# A nanobody against a SmpA/OmlA domain protein

The target is a lipoprotein SmpA/OmlA domain-containing protein from Nitrospiraceae, possibly just one domain of it.

Target sequence: MDEFEAGIGQLTQDDLIRQFGYPQRLKKLPTGSEVWDYEFLAGNSRCVGYRVYFDENRRSQRWEPQGCRSDR

Starting nanobody (VHH): QVQLQESGGGLVQAGGSLRLSCAASGSSISNLGVGWYRQAPGKQREFVAISLILGTNVAGSVKGRFTISRDNAKNTVYLQMNSLEPEDTAVYYCNVYPSSSDYWGQGTQVTVSA

A model of the two together, with the target as the first chain:
């Protein structure tokens, strides 16, 4: 399990910002909550992207793979 | 228990470069994330860059100027800072991820003059 994935379910939005900075992208849902996209560059120029979903208390709830917007 | 020591700060003119070091002892960092953070006077500590096993991320404000790297054989993480701006003036700290405490070292001062 990757280090970032292990934090999902435990870290809040504030925790994520403190440890990993602001997401590369964020989107507000109609419910008022946010969906955050994080990208990490691997040593061989690969990009690992995560879309993170939050519960009502701004705690990370789950993640799914998200294509990186490399070159953009 | 891992102990971290920051070094490499100093006074530099805008446009200049510095390389910070985060030397670890007590435990290997090869299975840990190591991040750099900074705090300017009167501001909250902010994220600068992190090196995870899966890859790296840098704050948008320093993307393209700062590069994080690690040397597991020396148990050390580096922050290469290029094209420095006065706004980069701060005390720079490193810390491991995951961390079980909010304990921070003394950091290393970086001062960028116009």
């Amino acid at each position: 399990m990757d280090e970032f994935e292990a934090g999902i379910g435990q870290l809040t939005q504030d925790d994520l910002i403190r440890q990993f900075g602001y997401p590369q992208r964020l989107k507000k849902l109609p419910t008022g909550s946010e969906v955050w996209d994080y990208e990490f560059l691997a040593g061989n120029s690969r990009c690992v992207g995560y879309r993170v979903y939050f519960d009502e208390n701004r705690r990370s709830q789950r993640w799914e793979p998200q294509g990186c917007r490399s070159d953009r | 228990q891992v102990q971290l020591q920051e070094s490499g700060g100093g006074l530099v003119q805008a446009g200049g470069s510095l390389r910070l070091s985060c030397a670890a002892s007590g435990s290997s960092i090869s299975n840990l994330g190591v991040g750099w953070y900074r705090q300017a006077p009167g501001k909250q500590r902010e994220f600068v860059a992190i090196s995870l096993i899966l890859g790296t991320n840098v704050a948008g404000s320093v993307k393209g100027r700062f590069t994080i790297s690690r040397d597991n054989a020396k148990n050390t993480v580096y922050l290469q800072m290029n094209s420095l701006e006065p706004e980069d003036t701060a005390v720079y700290y490193c810390n491991v991820y995951p961390s079980s405490s909010d304990y921070w070292g003394q950091g290393t001062q970086v001062t960028v003059s116009a």

The target's site combines helical residues, including Glu3, Gln19 and Phe20, with strand residues such as Phe40, Leu41 and Val48. Numbering runs sequentially along each chain, following no antibody scheme. All structures and outcomes here are computed predictions, not measurements. Every substitution is made in the binder, on the best design so far, called the current lead.

## Asn31Ala/Asn57Leu

In CDR1, Asn31 grazes target Glu3. In CDR2, Asn57 hydrogen-bonds to target Gln24 and the Phe20 backbone, and rests against Phe40. With both substitutions, predicted binding drops sharply, and no reliable pose emerges. Leucine's side chain cannot form those hydrogen bonds, a likely cause, although the pair does not isolate it.

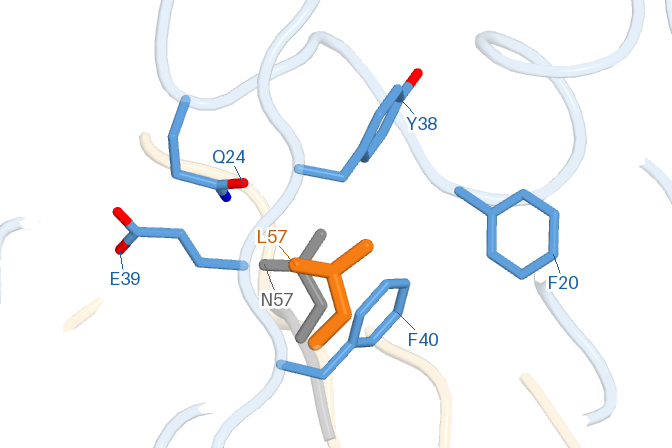
Asn57Leu overlaid on the earlier pose near target Phe20, Gln24 and Phe40, with the old side chain gray, the new orange and the target blue. These views use one predicted model apiece and draw its polar contacts as dashes; some don't hold up in repeat predictions, and the text doesn't count them.

## Ile50Tyr

Ile50 in CDR2 lies against target Phe20. When Ile50Tyr is modeled, the complex is greatly destabilized and has no dependable geometry. The larger phenol probably cannot fit this hydrophobic contact.

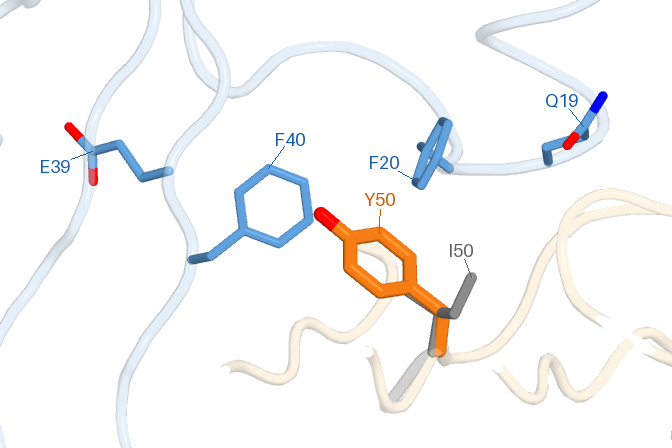
Ile50Tyr overlaid on the earlier pose near target Phe20 and Phe40.

## Leu52Phe/Leu54Phe

Both CDR2 leucines touch target Phe40, with Leu52 also meeting target Glu3 and Phe20, and Leu54 meeting Asp2 and Val48. Carrying two phenylalanines, the binder is predicted to bind far less readily. Its placement is uncertain, perhaps because the rings crowd the loop.

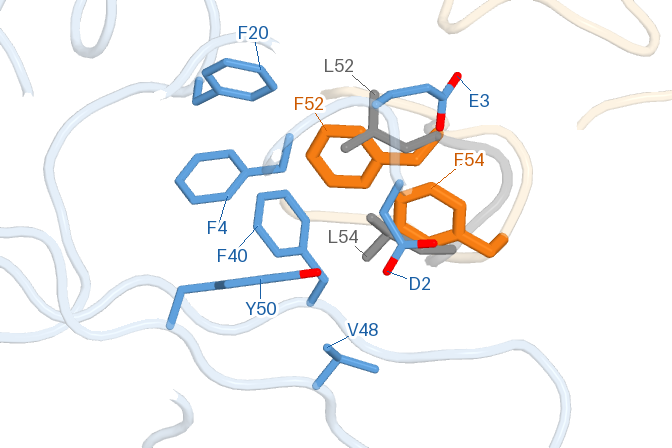
Leu52Phe/Leu54Phe overlaid on the earlier pose near target Phe20, Phe40 and Val48.

## Leu54Tyr/Gly55Ile

Leu54 contacts target Asp2, Phe40 and Val48, while its CDR2 neighbor Gly55 skims target Phe40, Leu41 and Ala42. If tested, this variant should come out far behind the current lead. No convincing pose appears, and either larger side chain might push CDR2 off the target's strand.

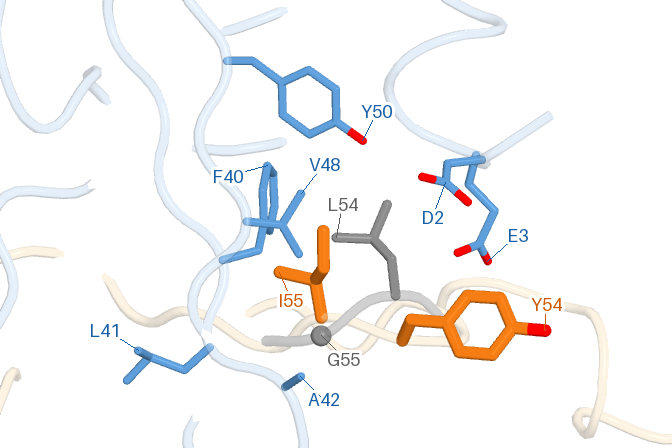
Leu54Tyr/Gly55Ile overlaid on the earlier pose near target Phe40, Leu41 and Val48.

## Gly33Ala/Tyr97Glu

The Gly33 backbone in CDR1 hydrogen-bonds to target Glu3. Tyr97 in CDR3 hydrogen-bonds to that residue's backbone and touches target Glu3, Leu11, Gln19 and Phe20. With these substitutions, predicted binding falls steeply, leaving no trustworthy pose. A carboxylate may suit this acidic, partly hydrophobic patch poorly, though the alanine could contribute.

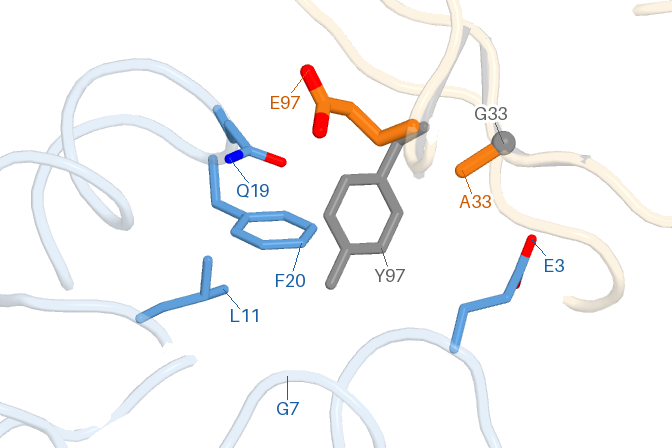
Gly33Ala/Tyr97Glu overlaid on the earlier pose near target Glu3, Gln19 and Phe20.

## Thr56Val/Tyr97Lys

Thr56 in CDR2 shares a backbone-to-backbone hydrogen bond with target Leu41, and Tyr97 spans target Glu3, Leu11, Gln19 and Phe20. When this pair is modeled, the complex is stabilized, and the variant becomes the current lead.

Val56 keeps the backbone bond. Lys97 touches only target Gln19, while binder Pro98 gains contacts with target Glu3, Gly7 and Phe20. Removing the ring may let proline settle against the helices, but neither substitution can be credited alone.

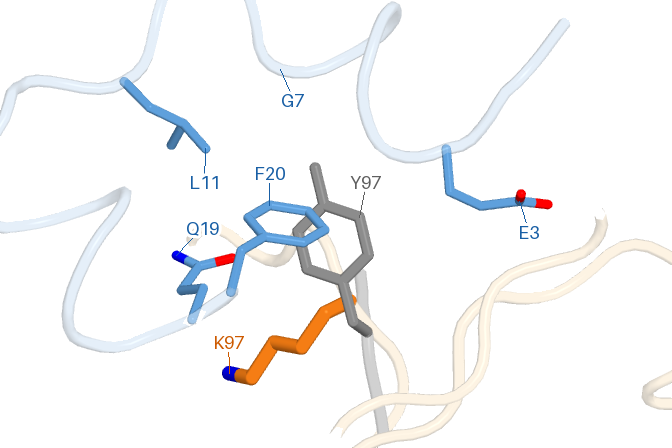
Tyr97Lys near target Glu3, Gly7, Gln19 and Phe20.

## Gly55Arg

Gly55 lightly brushes target Phe40, Leu41 and Ala42. With arginine there, the binder is expected to bind much less readily. No clear pose results, suggesting that the loop needs glycine's small size or backbone freedom.

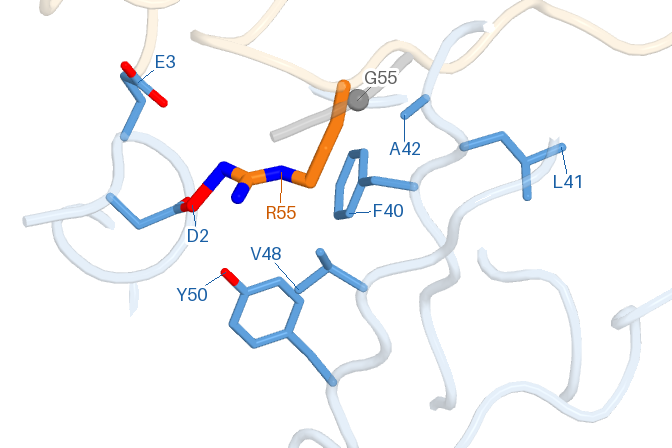
Gly55Arg near target Phe40, Leu41 and Ala42.

## Ile53Glu/Leu54Ile

In the current lead's CDR2, Ile53 touches target Glu3, and Leu54 only target Val48. If tested, this variant should come out ahead, so both substitutions are carried forward.

Ile54 reaches target Asp2, Phe40, Val48 and Tyr50. Glu53 makes a backbone hydrogen bond to target Glu3 but brings like charges together. The broader packing and the bond plausibly outweigh that repulsion.

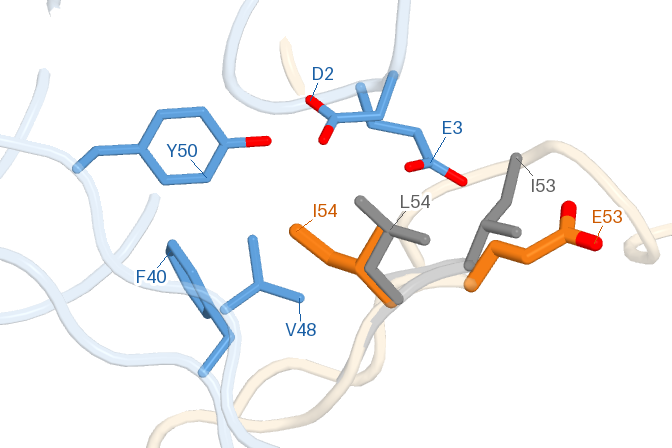
Ile53Glu/Leu54Ile near target Glu3, Phe40, Val48 and Tyr50.

## Leu32Phe/Leu52Phe

Leu32 in CDR1 hardly reaches target Glu3, whereas Leu52 sits among target Glu3, Phe20 and Phe40. When both become phenylalanine, predicted binding goes down sharply. Yet Phe32 gains a backbone hydrogen bond to target Glu3, and Phe52 adds target Phe4. The contacts do not explain the loss.

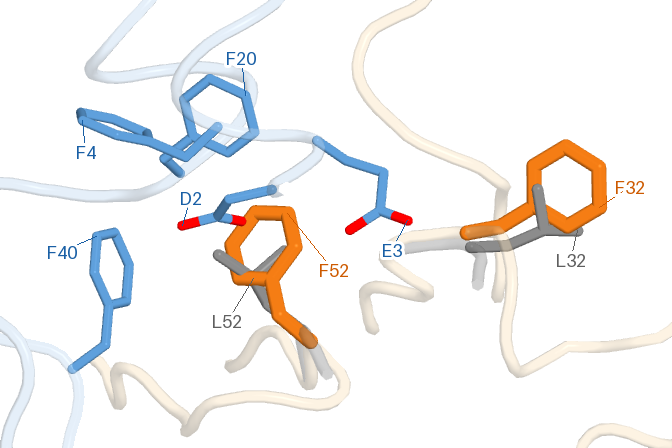
Leu32Phe/Leu52Phe near target Glu3, Phe4, Phe20 and Phe40.

## Leu32Lys

Leu32 makes only glancing contact with target Glu3. When Leu32Lys is modeled, the complex is essentially unaffected, and the current lead stays. Lysine remains peripheral, apparently forming no useful salt bridge, while binder Leu52 loses contact with target Glu3.

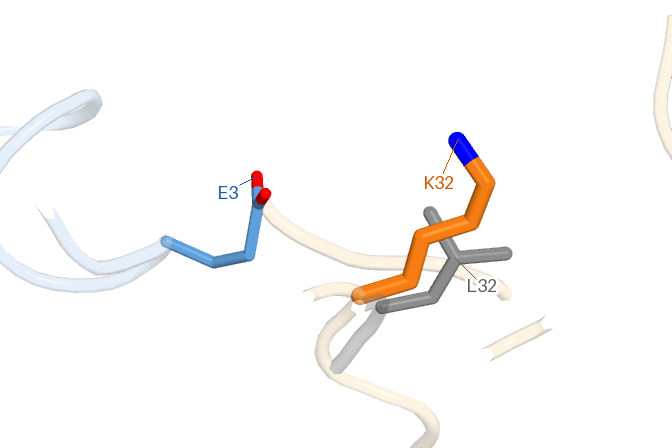
Leu32Lys near target Glu3.

## Gly33Ala

Gly33 now only grazes target Glu3. Given alanine here, the binder is predicted to bind less readily. Ala33 presses against that glutamate, and binder Leu52 trades target Glu3 for Phe4. Even a methyl group seems to disturb the neighboring fit.

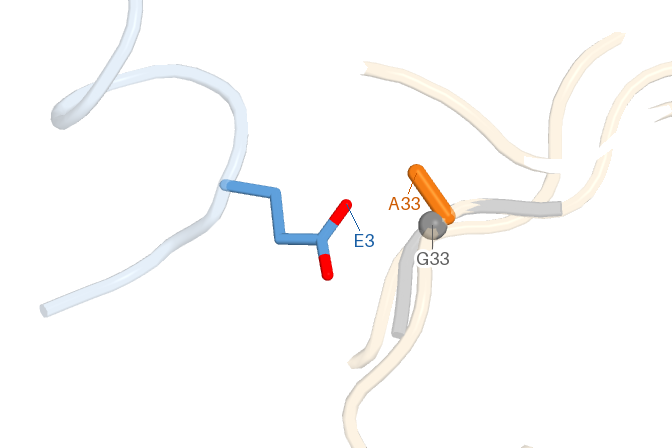
Gly33Ala near target Glu3.

## Leu52Phe/Lys97Ile

Leu52 contacts target Glu3, Phe20 and Phe40, and Lys97 lies along target Gln19. If tested, this pair should fall far behind the current lead. The pose is unresolved. Every variant containing Phe52 fares badly, which suggests crowding, but that substitution never appears alone.

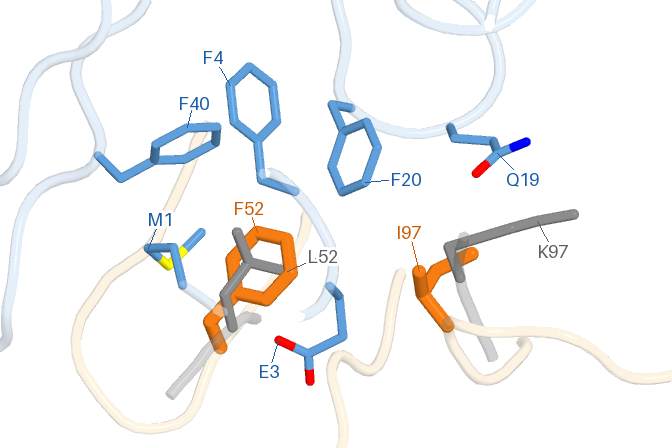
Leu52Phe/Lys97Ile near target Gln19, Phe20 and Phe40.

## Lys97Tyr/Pro98His

In CDR3, Lys97 meets target Gln19, and Pro98 covers target Glu3, Ala6, Gly7 and Phe20. With both replaced, computed binding declines steeply.

Tyr97 touches target Arg18 and Gln19, but His98 finds no lasting partner. In the binder's framework, Tyr37 and Phe47 lose target Gln19, and Phe47 gains target Tyr22. The binder appears to shift, possibly for want of the proline.

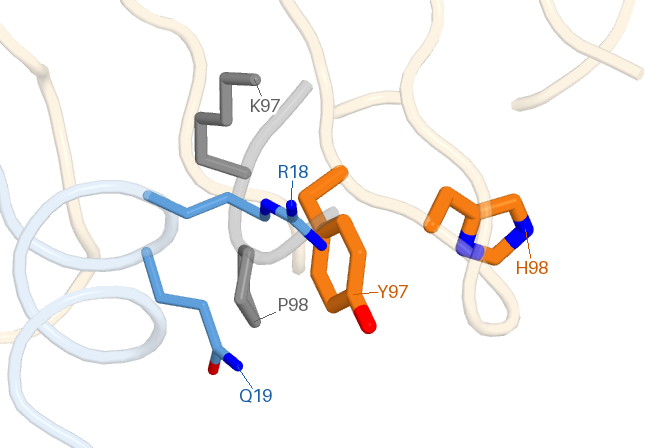
Lys97Tyr/Pro98His near target Arg18 and Gln19, with the old binder overlaid on the new pose.

## Glu53Ser

Glu53 hydrogen-bonds through its backbone to target Glu3, with their negative charges close together. When Glu53Ser is modeled, the complex is stabilized, giving a new current lead. Serine keeps the backbone bond and adds one from its side chain. The likely gain comes from replacing a repelling carboxylate with a hydrogen-bond donor.

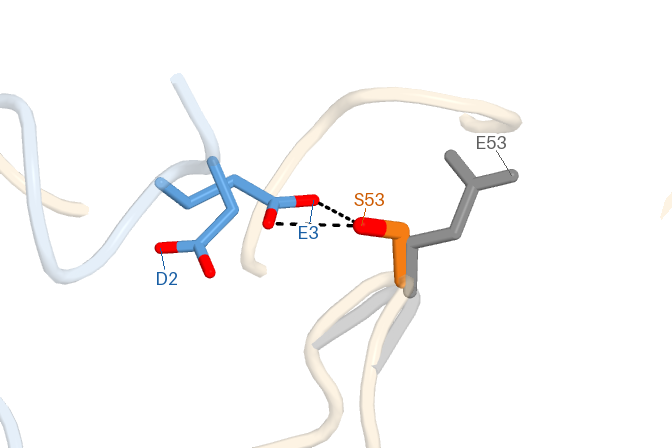
Glu53Ser near target Asp2 and Glu3.

## Gly33Lys/Gly55Ile

Gly33 skims target Glu3, and Gly55 skims target Phe40, Leu41 and Ala42. With these substitutions, the binder is predicted to bind far less readily. It adopts no reliable pose, consistent with limited room at one or both positions.

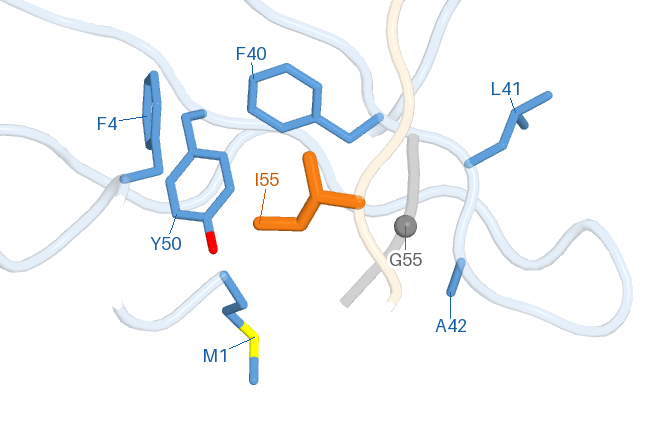
Gly55Ile near target Phe40, Leu41 and Ala42.

## Gly55Ala

Gly55 lies just within reach of target Phe40, Leu41 and Ala42. If Gly55Ala is tested, it should come out behind the current lead. Ala55 packs against these residues and, like binder Leu52 and Ile54, meets target Met1. However, Ile54 loses target Asp2, Phe40 and Tyr50, so the methyl probably displaces more valuable packing.

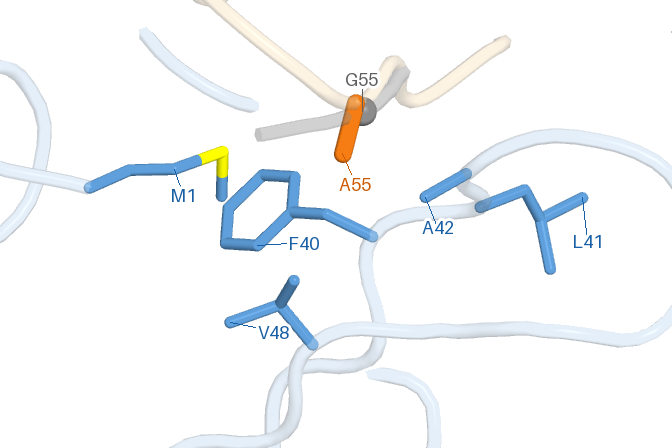
Gly55Ala near target Met1, Phe40, Leu41 and Ala42.

## Ile50Leu/Ile54Thr

Ile50 touches target Phe20, and Ile54 touches target Asp2, Phe40, Val48 and Tyr50. With this pair, predicted binding goes down. Leu50 keeps its contact, while Thr54 hydrogen-bonds to target Asp2 but loses both aromatic partners. The bond may not repay that lost packing, although Leu50 could share responsibility.

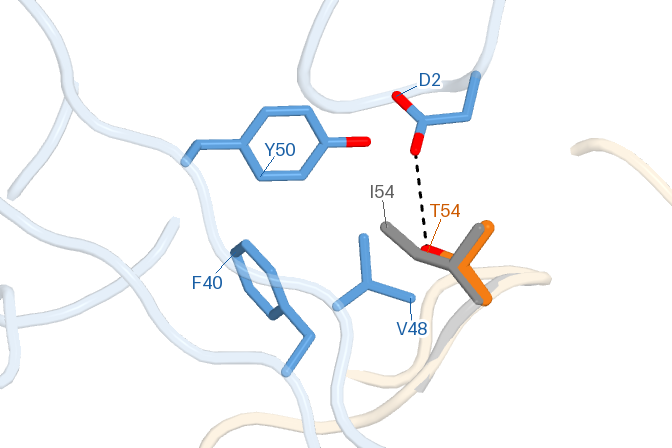
Ile54Thr near target Asp2, Phe40, Val48 and Tyr50.

## Thr56Val/Tyr97Lys/Leu54Ile/Ile53Ser

The best design overall carries these four substitutions and is predicted, with a confidently modeled interface, to bind far better than the starting nanobody.

Final sequence: QVQLQESGGGLVQAGGSLRLSCAASGSSISNLGVGWYRQAPGKQREFVAISLSIGVNVAGSVKGRFTISRDNAKNTVYLQMNSLEPEDTAVYYCNVKPSSSDYWGQGTQVTVSA

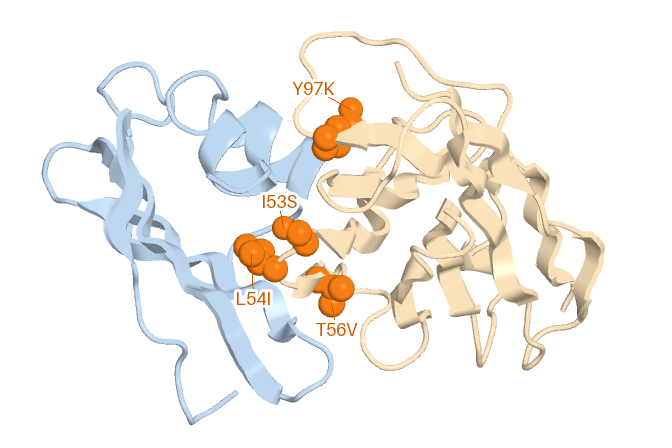
The final complex, with the target pale blue, the binder pale orange and the substituted side chains as orange spheres.

## What this target wants from a binder

The predictions favor aliphatic side chains in CDR2: Ile50 and Leu52 against target Phe20, and Ile54 against target Phe40, Val48 and Tyr50. At binder position 53, they favor a small hydrogen-bond donor facing target Glu3. Val56 pairs with the target Leu41 backbone, and the Asn57 amide bonds to target Gln24 and the Phe20 and Tyr22 backbones.

Along the target's helices, the favored arrangement places binder Pro98 against target Glu3, Ala6, Gly7 and Phe20, while binder Tyr37, Phe47, Lys97 and Ser99 surround target Gln19.

The predictions also favor keeping glycine at binder positions 33 and 55, and avoiding negative charge beside target Glu3. They disfavor tyrosine at binder position 50 and, on the evidence of paired substitutions only, aromatic rings at 52 and 54, threonine at 54, and the loss of Asn57 or Pro98.